Designing a Minibinder for a Ruminiclostridium Protein

The target is a CXXX repeat peptide modification system protein from Ruminiclostridium herbifermentans, possibly a single domain of it: MKEFIGKVTEEEKNEMLNLHKKKMGLEELPSRLDSIGLSDITKNIVLEKIILESQKVKADVQAWWNRMFEKYNWKKEEGKACHINFETREIFFD

The starting design is an 89-residue minibinder: SKEKKKFLKEIIKELKPALKPLFKEIAKMEKEGGGNSVIIIFEDGEEEDDEYTEAEFFANNLEFKIFVAAAAAGLIKLVIKEAKKKLKQ

The two are predicted to dock like this:
């Protein structure tokens, strides 16, 4: 059951939406890279950069959640995942 | 250092030609109904001054495919830029 806990600003929503899109793109890149025909050495260099950018996005997502919980004084609930509805900017536990 | 510079030049030599097919693919998909996204395309592999703007959340599968191709090109551009920067050091 979804439990509504708050709403973020349009600017805050757009920040997380951009991170989510970047995460999705980075997840698809390794398979897309296989179709480009790079040498194994060059492919591995690009793959290493994909990994580093993915780690940065993951950290930025966590930092965004940390900033939201701190700014809005939401209470964390153990065992529940926190979600955003990108259309409504609403935050809920699931 | 001489071996490192040769290695970096070889990586750049391989990566630059990979960008053209990606940009052609993006342009083709955009023409076929992918919307009005503006992507800076360099033809001769010169140093880039463009930056990808992250698109809105995807409305359909074609928009996602365009985004993935653009992300691939952007990452390759970043690797080229970093390699060129190291060559100047």
């Amino acid at each position: 059951m979804k439990e509504f806990i708050g709403k973020v600003t349009e600017e805050e929503k757009n920040e997380m939406l951009n991170l989510h899109k970047k995460k999705m793109g980075l997840e698809e890149l390794p398979s897309r890279l296989d179709s480009i025909g790079l040498s194994d050495i060059t492919k591995n260099i690009v793959l290493e950069k994909i990994i580093l950018e993915s780690q940065k996005v993951k950290a930025d997502v966590q930092a965004w959640w940390n900033r939201m919980f701190e700014k809005y004084n939401w209470k964390k609930e153990e065992g529940k995942a926190c979600h955003i509805n990108f259309e409504t900017r609403e935050i809920f536990f699931d | 250092s001489k071996e490192k510079k040769k290695f970096l030049k070889e990586i750049i030599k391989e990566l630059k030609p990979a960008l053209k097919p990606l940009f052609k693919e993006i342009a083709k998909m955009e023409k076929e109904g992918g919307g009005n996204s503006v992507i800076i395309i360099f033809e001769d592999g010169e140093e880039e001054d463009d930056e990808y703007t992250e698109a809105e959340f995807f409305a359909n599968n074609l928009e996602f495919k365009i985004f993935v191709a653009a992300a691939a090109a952007g990452l390759i551009k970043l690797v080229i830029k970093e390699a060129k920067k190291k060559l100047k050091q």

The site is mostly helical. The binder's first helix lies against target L38, S39, I41, T42 and I45. Its second helix runs along the target from K21 to R32 and on to K49 and I50, while a binder loop meets target L17, H20, K21 and M24.

All structures and outcomes here are computed by a structure prediction model, not measured. Each step alters the working design, the best so far, and is compared with it.

We begin with E to H at position 14. In the binder's first helix, E14 touches target L38 and hydrogen bonds to S39, including its backbone, and T42. What should this do to target engagement?

Prediction: Much weaker engagement. The model finds no reliable placement for the binder. A histidine ring probably cannot reproduce the carboxylate's hydrogen bonds.

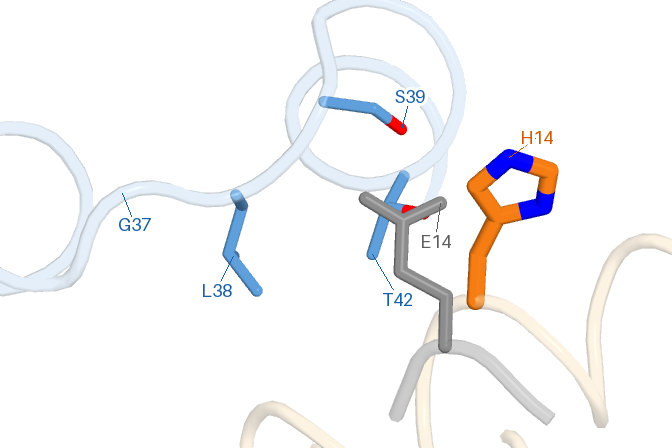
E to H at position 14 beside target G37, L38, S39 and T42, with the old side chain gray, the new one orange and target residues blue. The close-ups each come from a single predicted structure, whose polar contacts are dashed; some don't hold up in repeat predictions, and the text doesn't count them.

Next door, binder L15 rests against target L38 and T42. Is L to A at position 15 expected to make the binder stickier?

Prediction: No, far less sticky. No trustworthy complex emerges. Alanine is likely too short to fill the leucine's space.

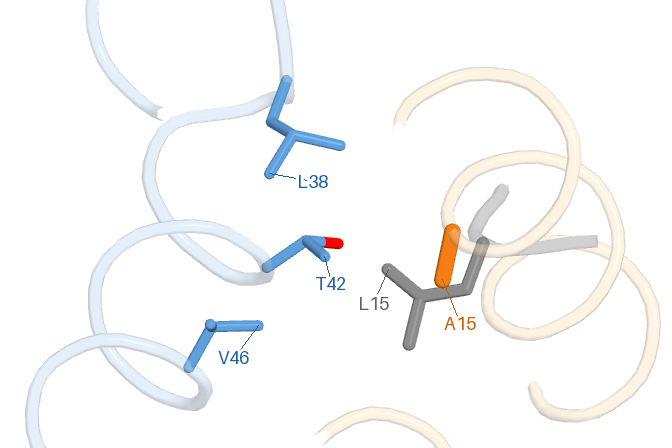
L to A at position 15, with target L38, T42 and V46.

In the same helix, binder I11 leans on target I45. After I to A at position 11, do we expect a worse binder than the working design?

Prediction: Yes, it binds far worse. The binder's placement is again uncertain, which suggests that target I45 needs a sizeable nonpolar partner.

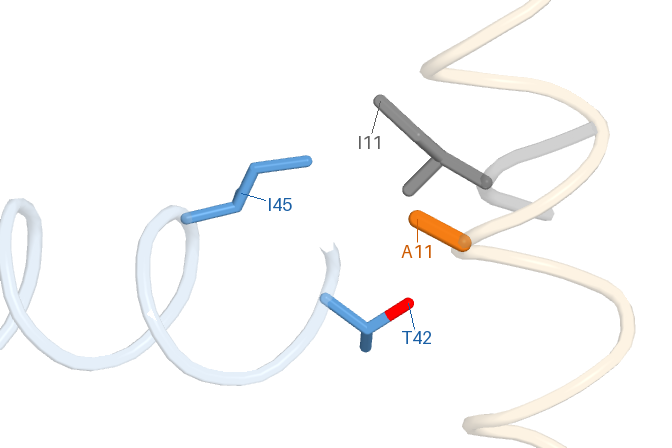
I to A at position 11, with target T42 and I45.

Now take two first-helix swaps, E to Q at position 14 and L to D at position 22. Binder E14 bonds to target S39 and T42, while L22 grazes target R32 and I36. What is your verdict: help, hindrance or neither?

Prediction: A major hindrance. There is no dependable structure to inspect. Losing the charge at 14 could be responsible, as could putting an acid into a nonpolar position, and this step cannot separate them.

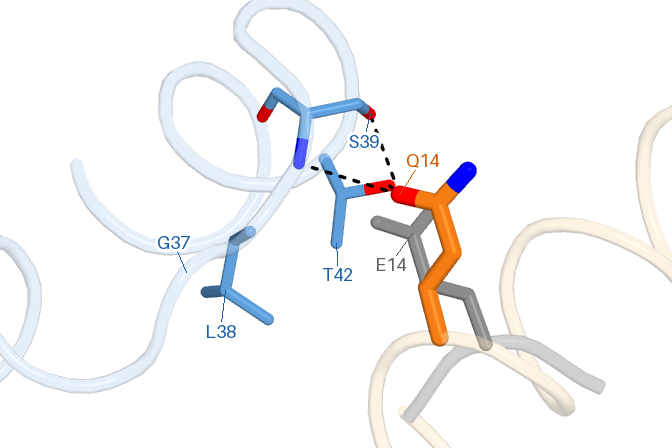
E to Q at position 14, with target G37, L38, S39 and T42.

Binder P21, in the first helix, has no lasting contact with the target. What consequence for engagement do you predict from P to K at position 21?

Prediction: Probably stronger engagement, and the swap joins the working design. The lysine makes no lasting contact either, but the binder repositions, its F67 reaching target M24 and its A71 leaving target L29. These contacts hardly explain the gain. Proline interrupts a helix's backbone hydrogen bonds, so removing it may help indirectly.

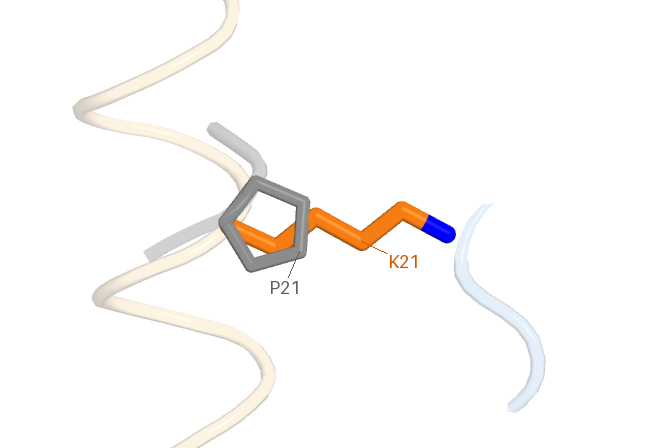
P to K at position 21, with no target residue close enough to draw.

Consider I to D at position 41 with D to N at position 49, both in binder loops. I41 brushes target H20 and F86, and D49 has no regular partner. Should the pair make the binder stickier?

Prediction: No, about equally sticky, so it is set aside. The binder moves, D41 skims target K22, and N49 remains unengaged. Little contact seems to be at stake.

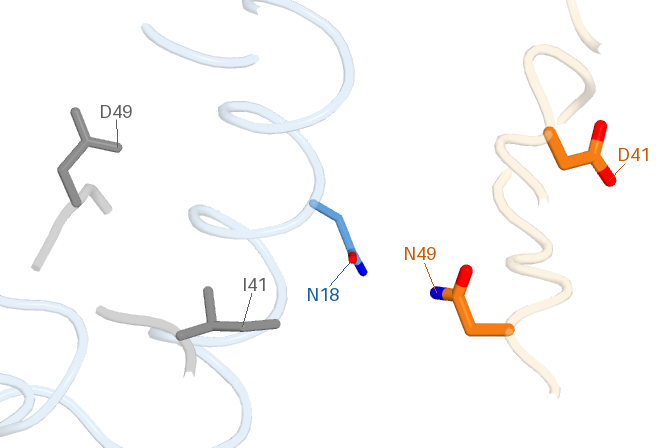
I to D at position 41 and D to N at position 49, with target N18 and the old binder overlaid on the new pose.

In the binder's second helix, A71 only just reaches target G25 and L29. Is the predicted binding worse after A to L at position 71?

Prediction: No, it binds better, and we keep the swap. L71 nestles against target G25, L26 and L29. As the binder resettles, its F58 gains target K21, F64 gains M24, and F67 trades M24 for K22. Glycine has no side chain, so target G25 plausibly leaves a hollow that leucine fills better than alanine.

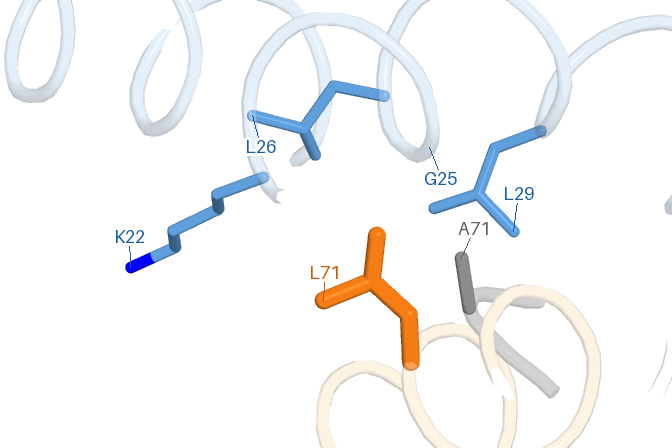
A to L at position 71, with target K22, G25, L26 and L29.

Further along that helix, binder V79 touches target K49. Would you call V to I at position 79 a help, a hindrance or neither?

Prediction: Neither, really, and valine stays. With the binder repositioned, I79 touches target I45 and V46 as well as K49. A longer reach does not necessarily improve the fit.

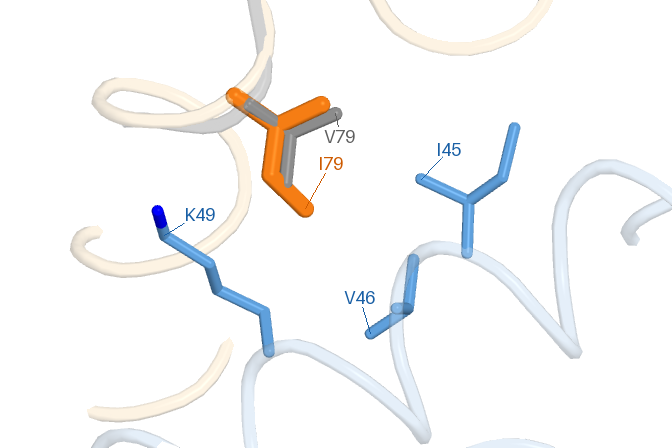
V to I at position 79, with target I45, V46 and K49.

The next step pairs I to T at position 11 with V to E at position 68. Binder I11 contacts target I45, and V68, in the second helix, contacts target E28 and R32. How should engagement respond?

Prediction: Much weaker engagement. The binder shifts, T11 merely grazes target T42 and I45, and binder F67 loses target G25. E68 forms a salt bridge with target R32 but sits close to the like charge of E28. Repulsion may contribute, as may the thinner packing at 11, which would fit the alanine result.

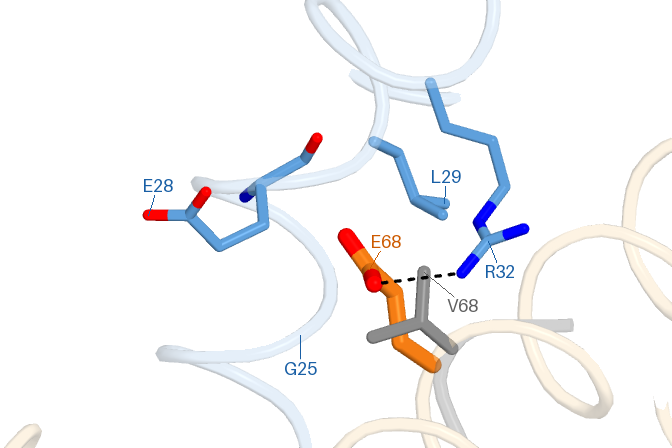
V to E at position 68, with target G25, E28, L29 and R32.

Return to binder E14, which touches target L38 and bonds to S39 and T42. Would you expect E to I at position 14 to make the binder stickier?

Prediction: No, far less sticky. I14 meets target I41 instead, and the hydrogen bonds vanish. In the altered pose, binder A72 gains target L29 and F57 loses target L17. Taken with the histidine and glutamine variants, this suggests that the spot favors a carboxylate.

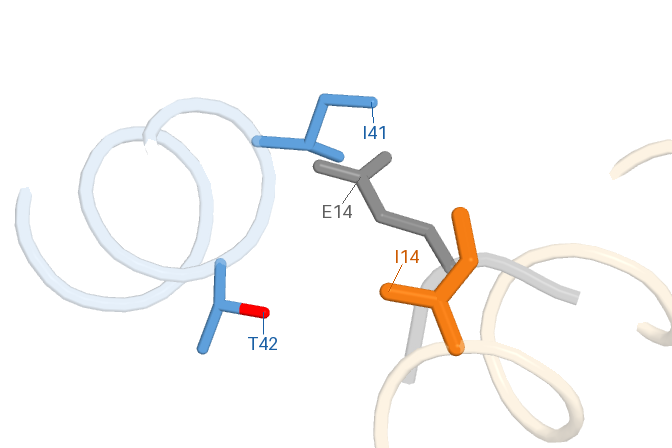
E to I at position 14, with target I41 and T42 and the old binder overlaid on the new pose.

In the second helix, try L to F at position 75 with I to M at position 76. Binder L75 lies against target L29 and K49, while I76 skims target I36. Do we predict a worse binder than the working design?

Prediction: No, it binds better, and both swaps go forward. F75 spans target L26, L29, K49, I50 and E53, while M76 lightly touches I36 and V46. The binder adjusts, its V79 gaining target I45 and V46 and its I40 gaining E87, while L22 loses I36 and L71 loses L26. The ring may fill a broad, largely nonpolar pocket, but neither swap can be credited alone.

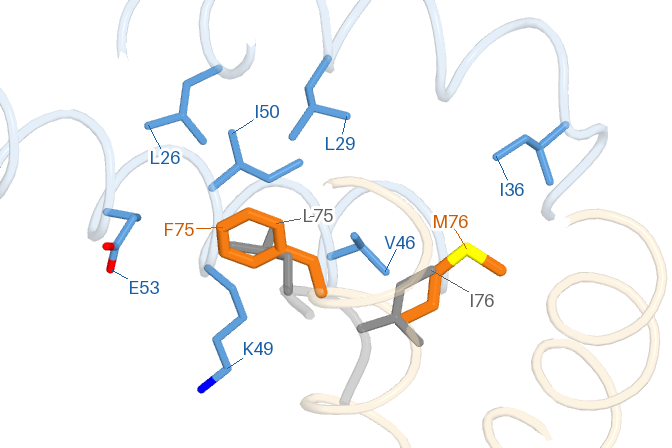
L to F at position 75 and I to M at position 76, with target L26, L29, I36, V46, K49, I50 and E53.

Binder loop residue E43 makes glancing contact with target H20, K23 and H83. How do you judge E to F at position 43: help, hindrance or neither?

Prediction: Neither, so it is dropped. F43 finds no consistent partner. The binder moves, its I40 losing target E87, I41 losing F86 and F64 gaining G25. These loop contacts appear to count for little.

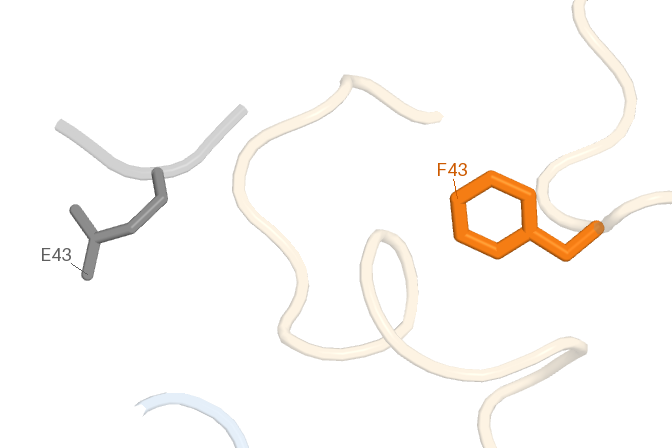
E to F at position 43, with the old binder overlaid on the new pose and no target residue close enough to draw.

Binder F67, in the second helix, lies across target K21, K22 and G25. What do you predict for engagement after F to Y at position 67?

Prediction: Probably no change, and phenylalanine stays. Y67 keeps the same partners, while binder F64 gains target G25 and I40 loses E87. The ring presumably does the work, with the hydroxyl adding little.

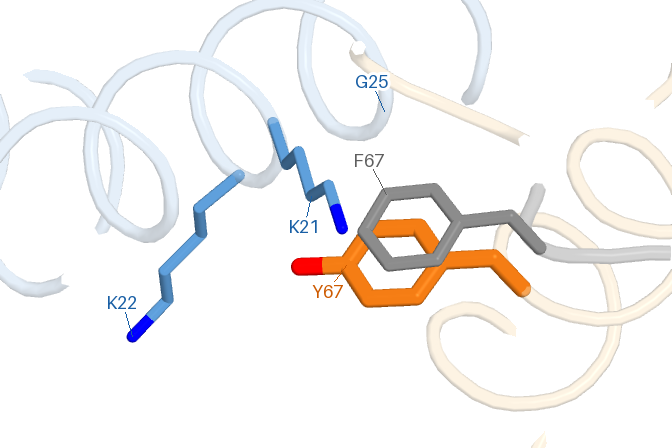
F to Y at position 67, with target K21, K22 and G25.

In the loop, binder I40 rests on target E87. Is I to Q at position 40 likely to make the binder stickier?

Prediction: No, about equally sticky, and we leave it out. Q40 holds no stable contact, and binder F64 picks up target G25. A nonpolar side chain against a glutamate was probably worth little.

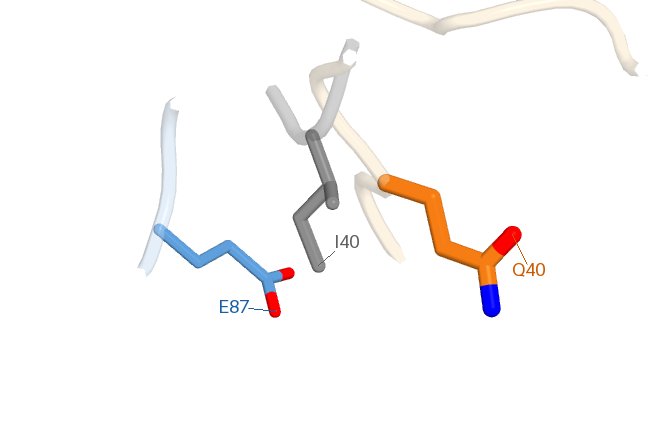
I to Q at position 40, with target E87.

Nearby, binder F42 meets target F92. Does F to E at position 42 leave us with worse predicted binding?

Prediction: No, it binds about the same, and the working design stands. E42 loses touch with the target, so even this aromatic pairing seems dispensable.

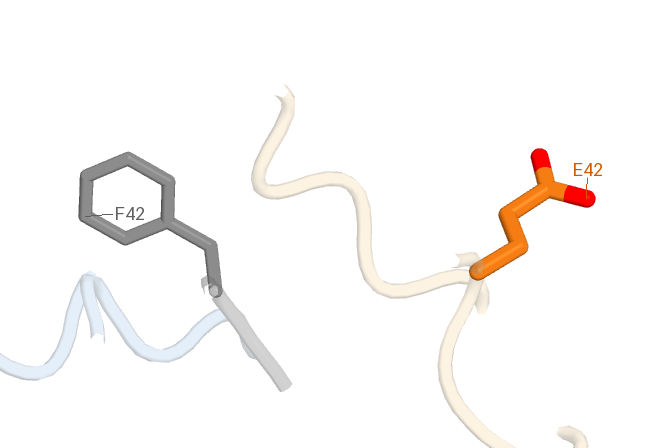
F to E at position 42, with the old binder overlaid on the new pose and no target residue close enough to draw.

In the first helix, binder E25 forms a salt bridge with target R32. What is your verdict on E to L at position 25?

Prediction: A hindrance. L25 has no lasting partner, and binder L71 loses target L29, though F64 gains G25. The likely cost is the salt bridge, which leucine cannot make.

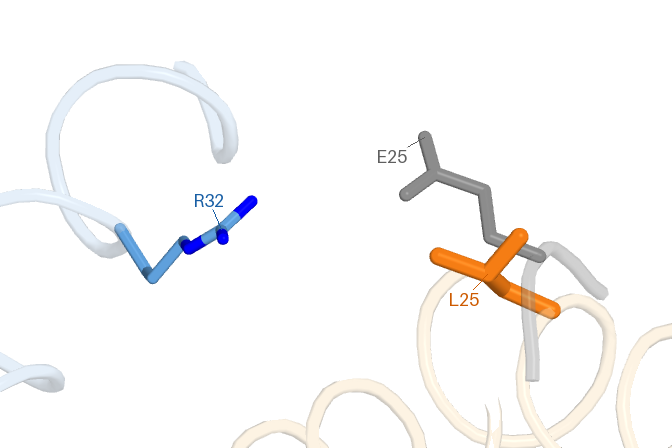
E to L at position 25, with target R32.

Binder F75 sits among target L26, L29, K49, I50 and E53. What follows for engagement from F to Q at position 75?

Prediction: Much weaker engagement. Q75 retains only target K49, which binder L78 loses. Binder F64 gains target G25 and M76 settles against V46, without making up the loss. This pocket apparently needs nonpolar bulk, which leucine and phenylalanine both supply.

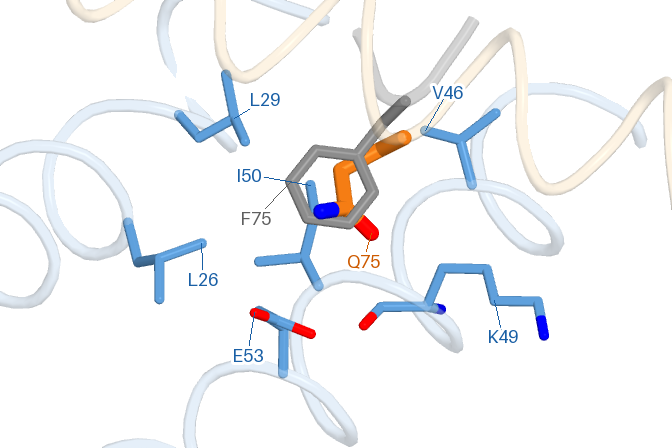
F to Q at position 75, with target L26, L29, V46, K49, I50 and E53.

Binder loop residue I41 now sits against target H20 and F86. Should I to F at position 41 make the binder stickier?

Prediction: No, about equally sticky, so isoleucine stays. F41 makes no persistent contact. The binder moves, its I40 losing target E87, V68 losing L29 and F64 gaining G25. As with the aspartate variant, this position seems tolerant.

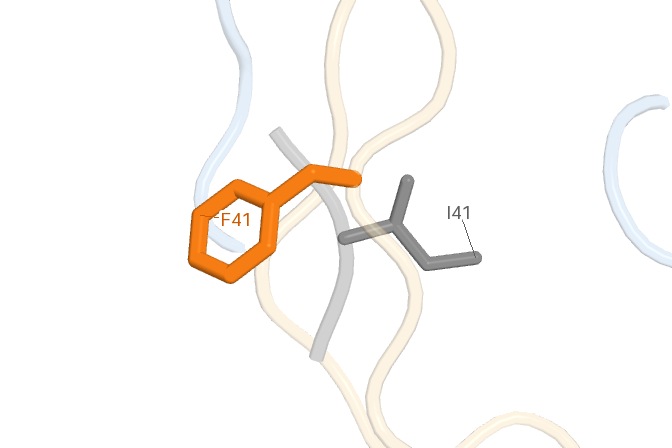
I to F at position 41, with the old binder overlaid on the new pose and no target residue close enough to draw.

The best design overall carries P to K at position 21, A to L at position 71, L to F at position 75 and I to M at position 76. It is predicted to bind far better than the start, with a confidently modelled interface: SKEKKKFLKEIIKELKPALKKLFKEIAKMEKEGGGNSVIIIFEDGEEEDDEYTEAEFFANNLEFKIFVAALAAGFMKLVIKEAKKKLKQ

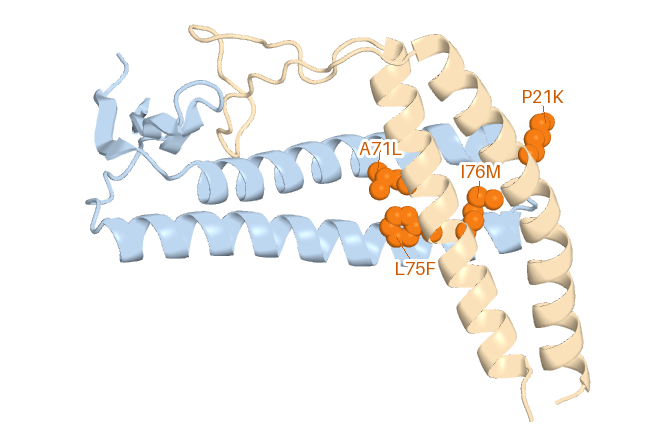
The final complex, with the target pale blue, the binder pale orange and side chains that differ from the start as orange spheres.

So what does this target want? On the binder's first helix, the predictions favor glutamate at 14, hydrogen bonding to target S39 and T42, flanked by sizeable nonpolar residues at 11 and 15 against target I45 and L38. They also favor an acid at 25 facing target R32, and lysine over proline at 21. On the second helix, they favor leucine at 71 over target G25 and a large nonpolar residue at 75 among target L26, L29 and I50, best seen with F75 and M76 together. Either aromatic tried at 67 serves, as does valine or isoleucine at 79.

The predictions argue against shrinking 11 or 15, replacing the acids at 14 or 25, or making 75 polar. Acids at 22 and 68 are suspect, though each was tried only alongside another swap. Changes in the binder loop from 40 to 43 make little predicted difference, so the helices appear to carry the interface.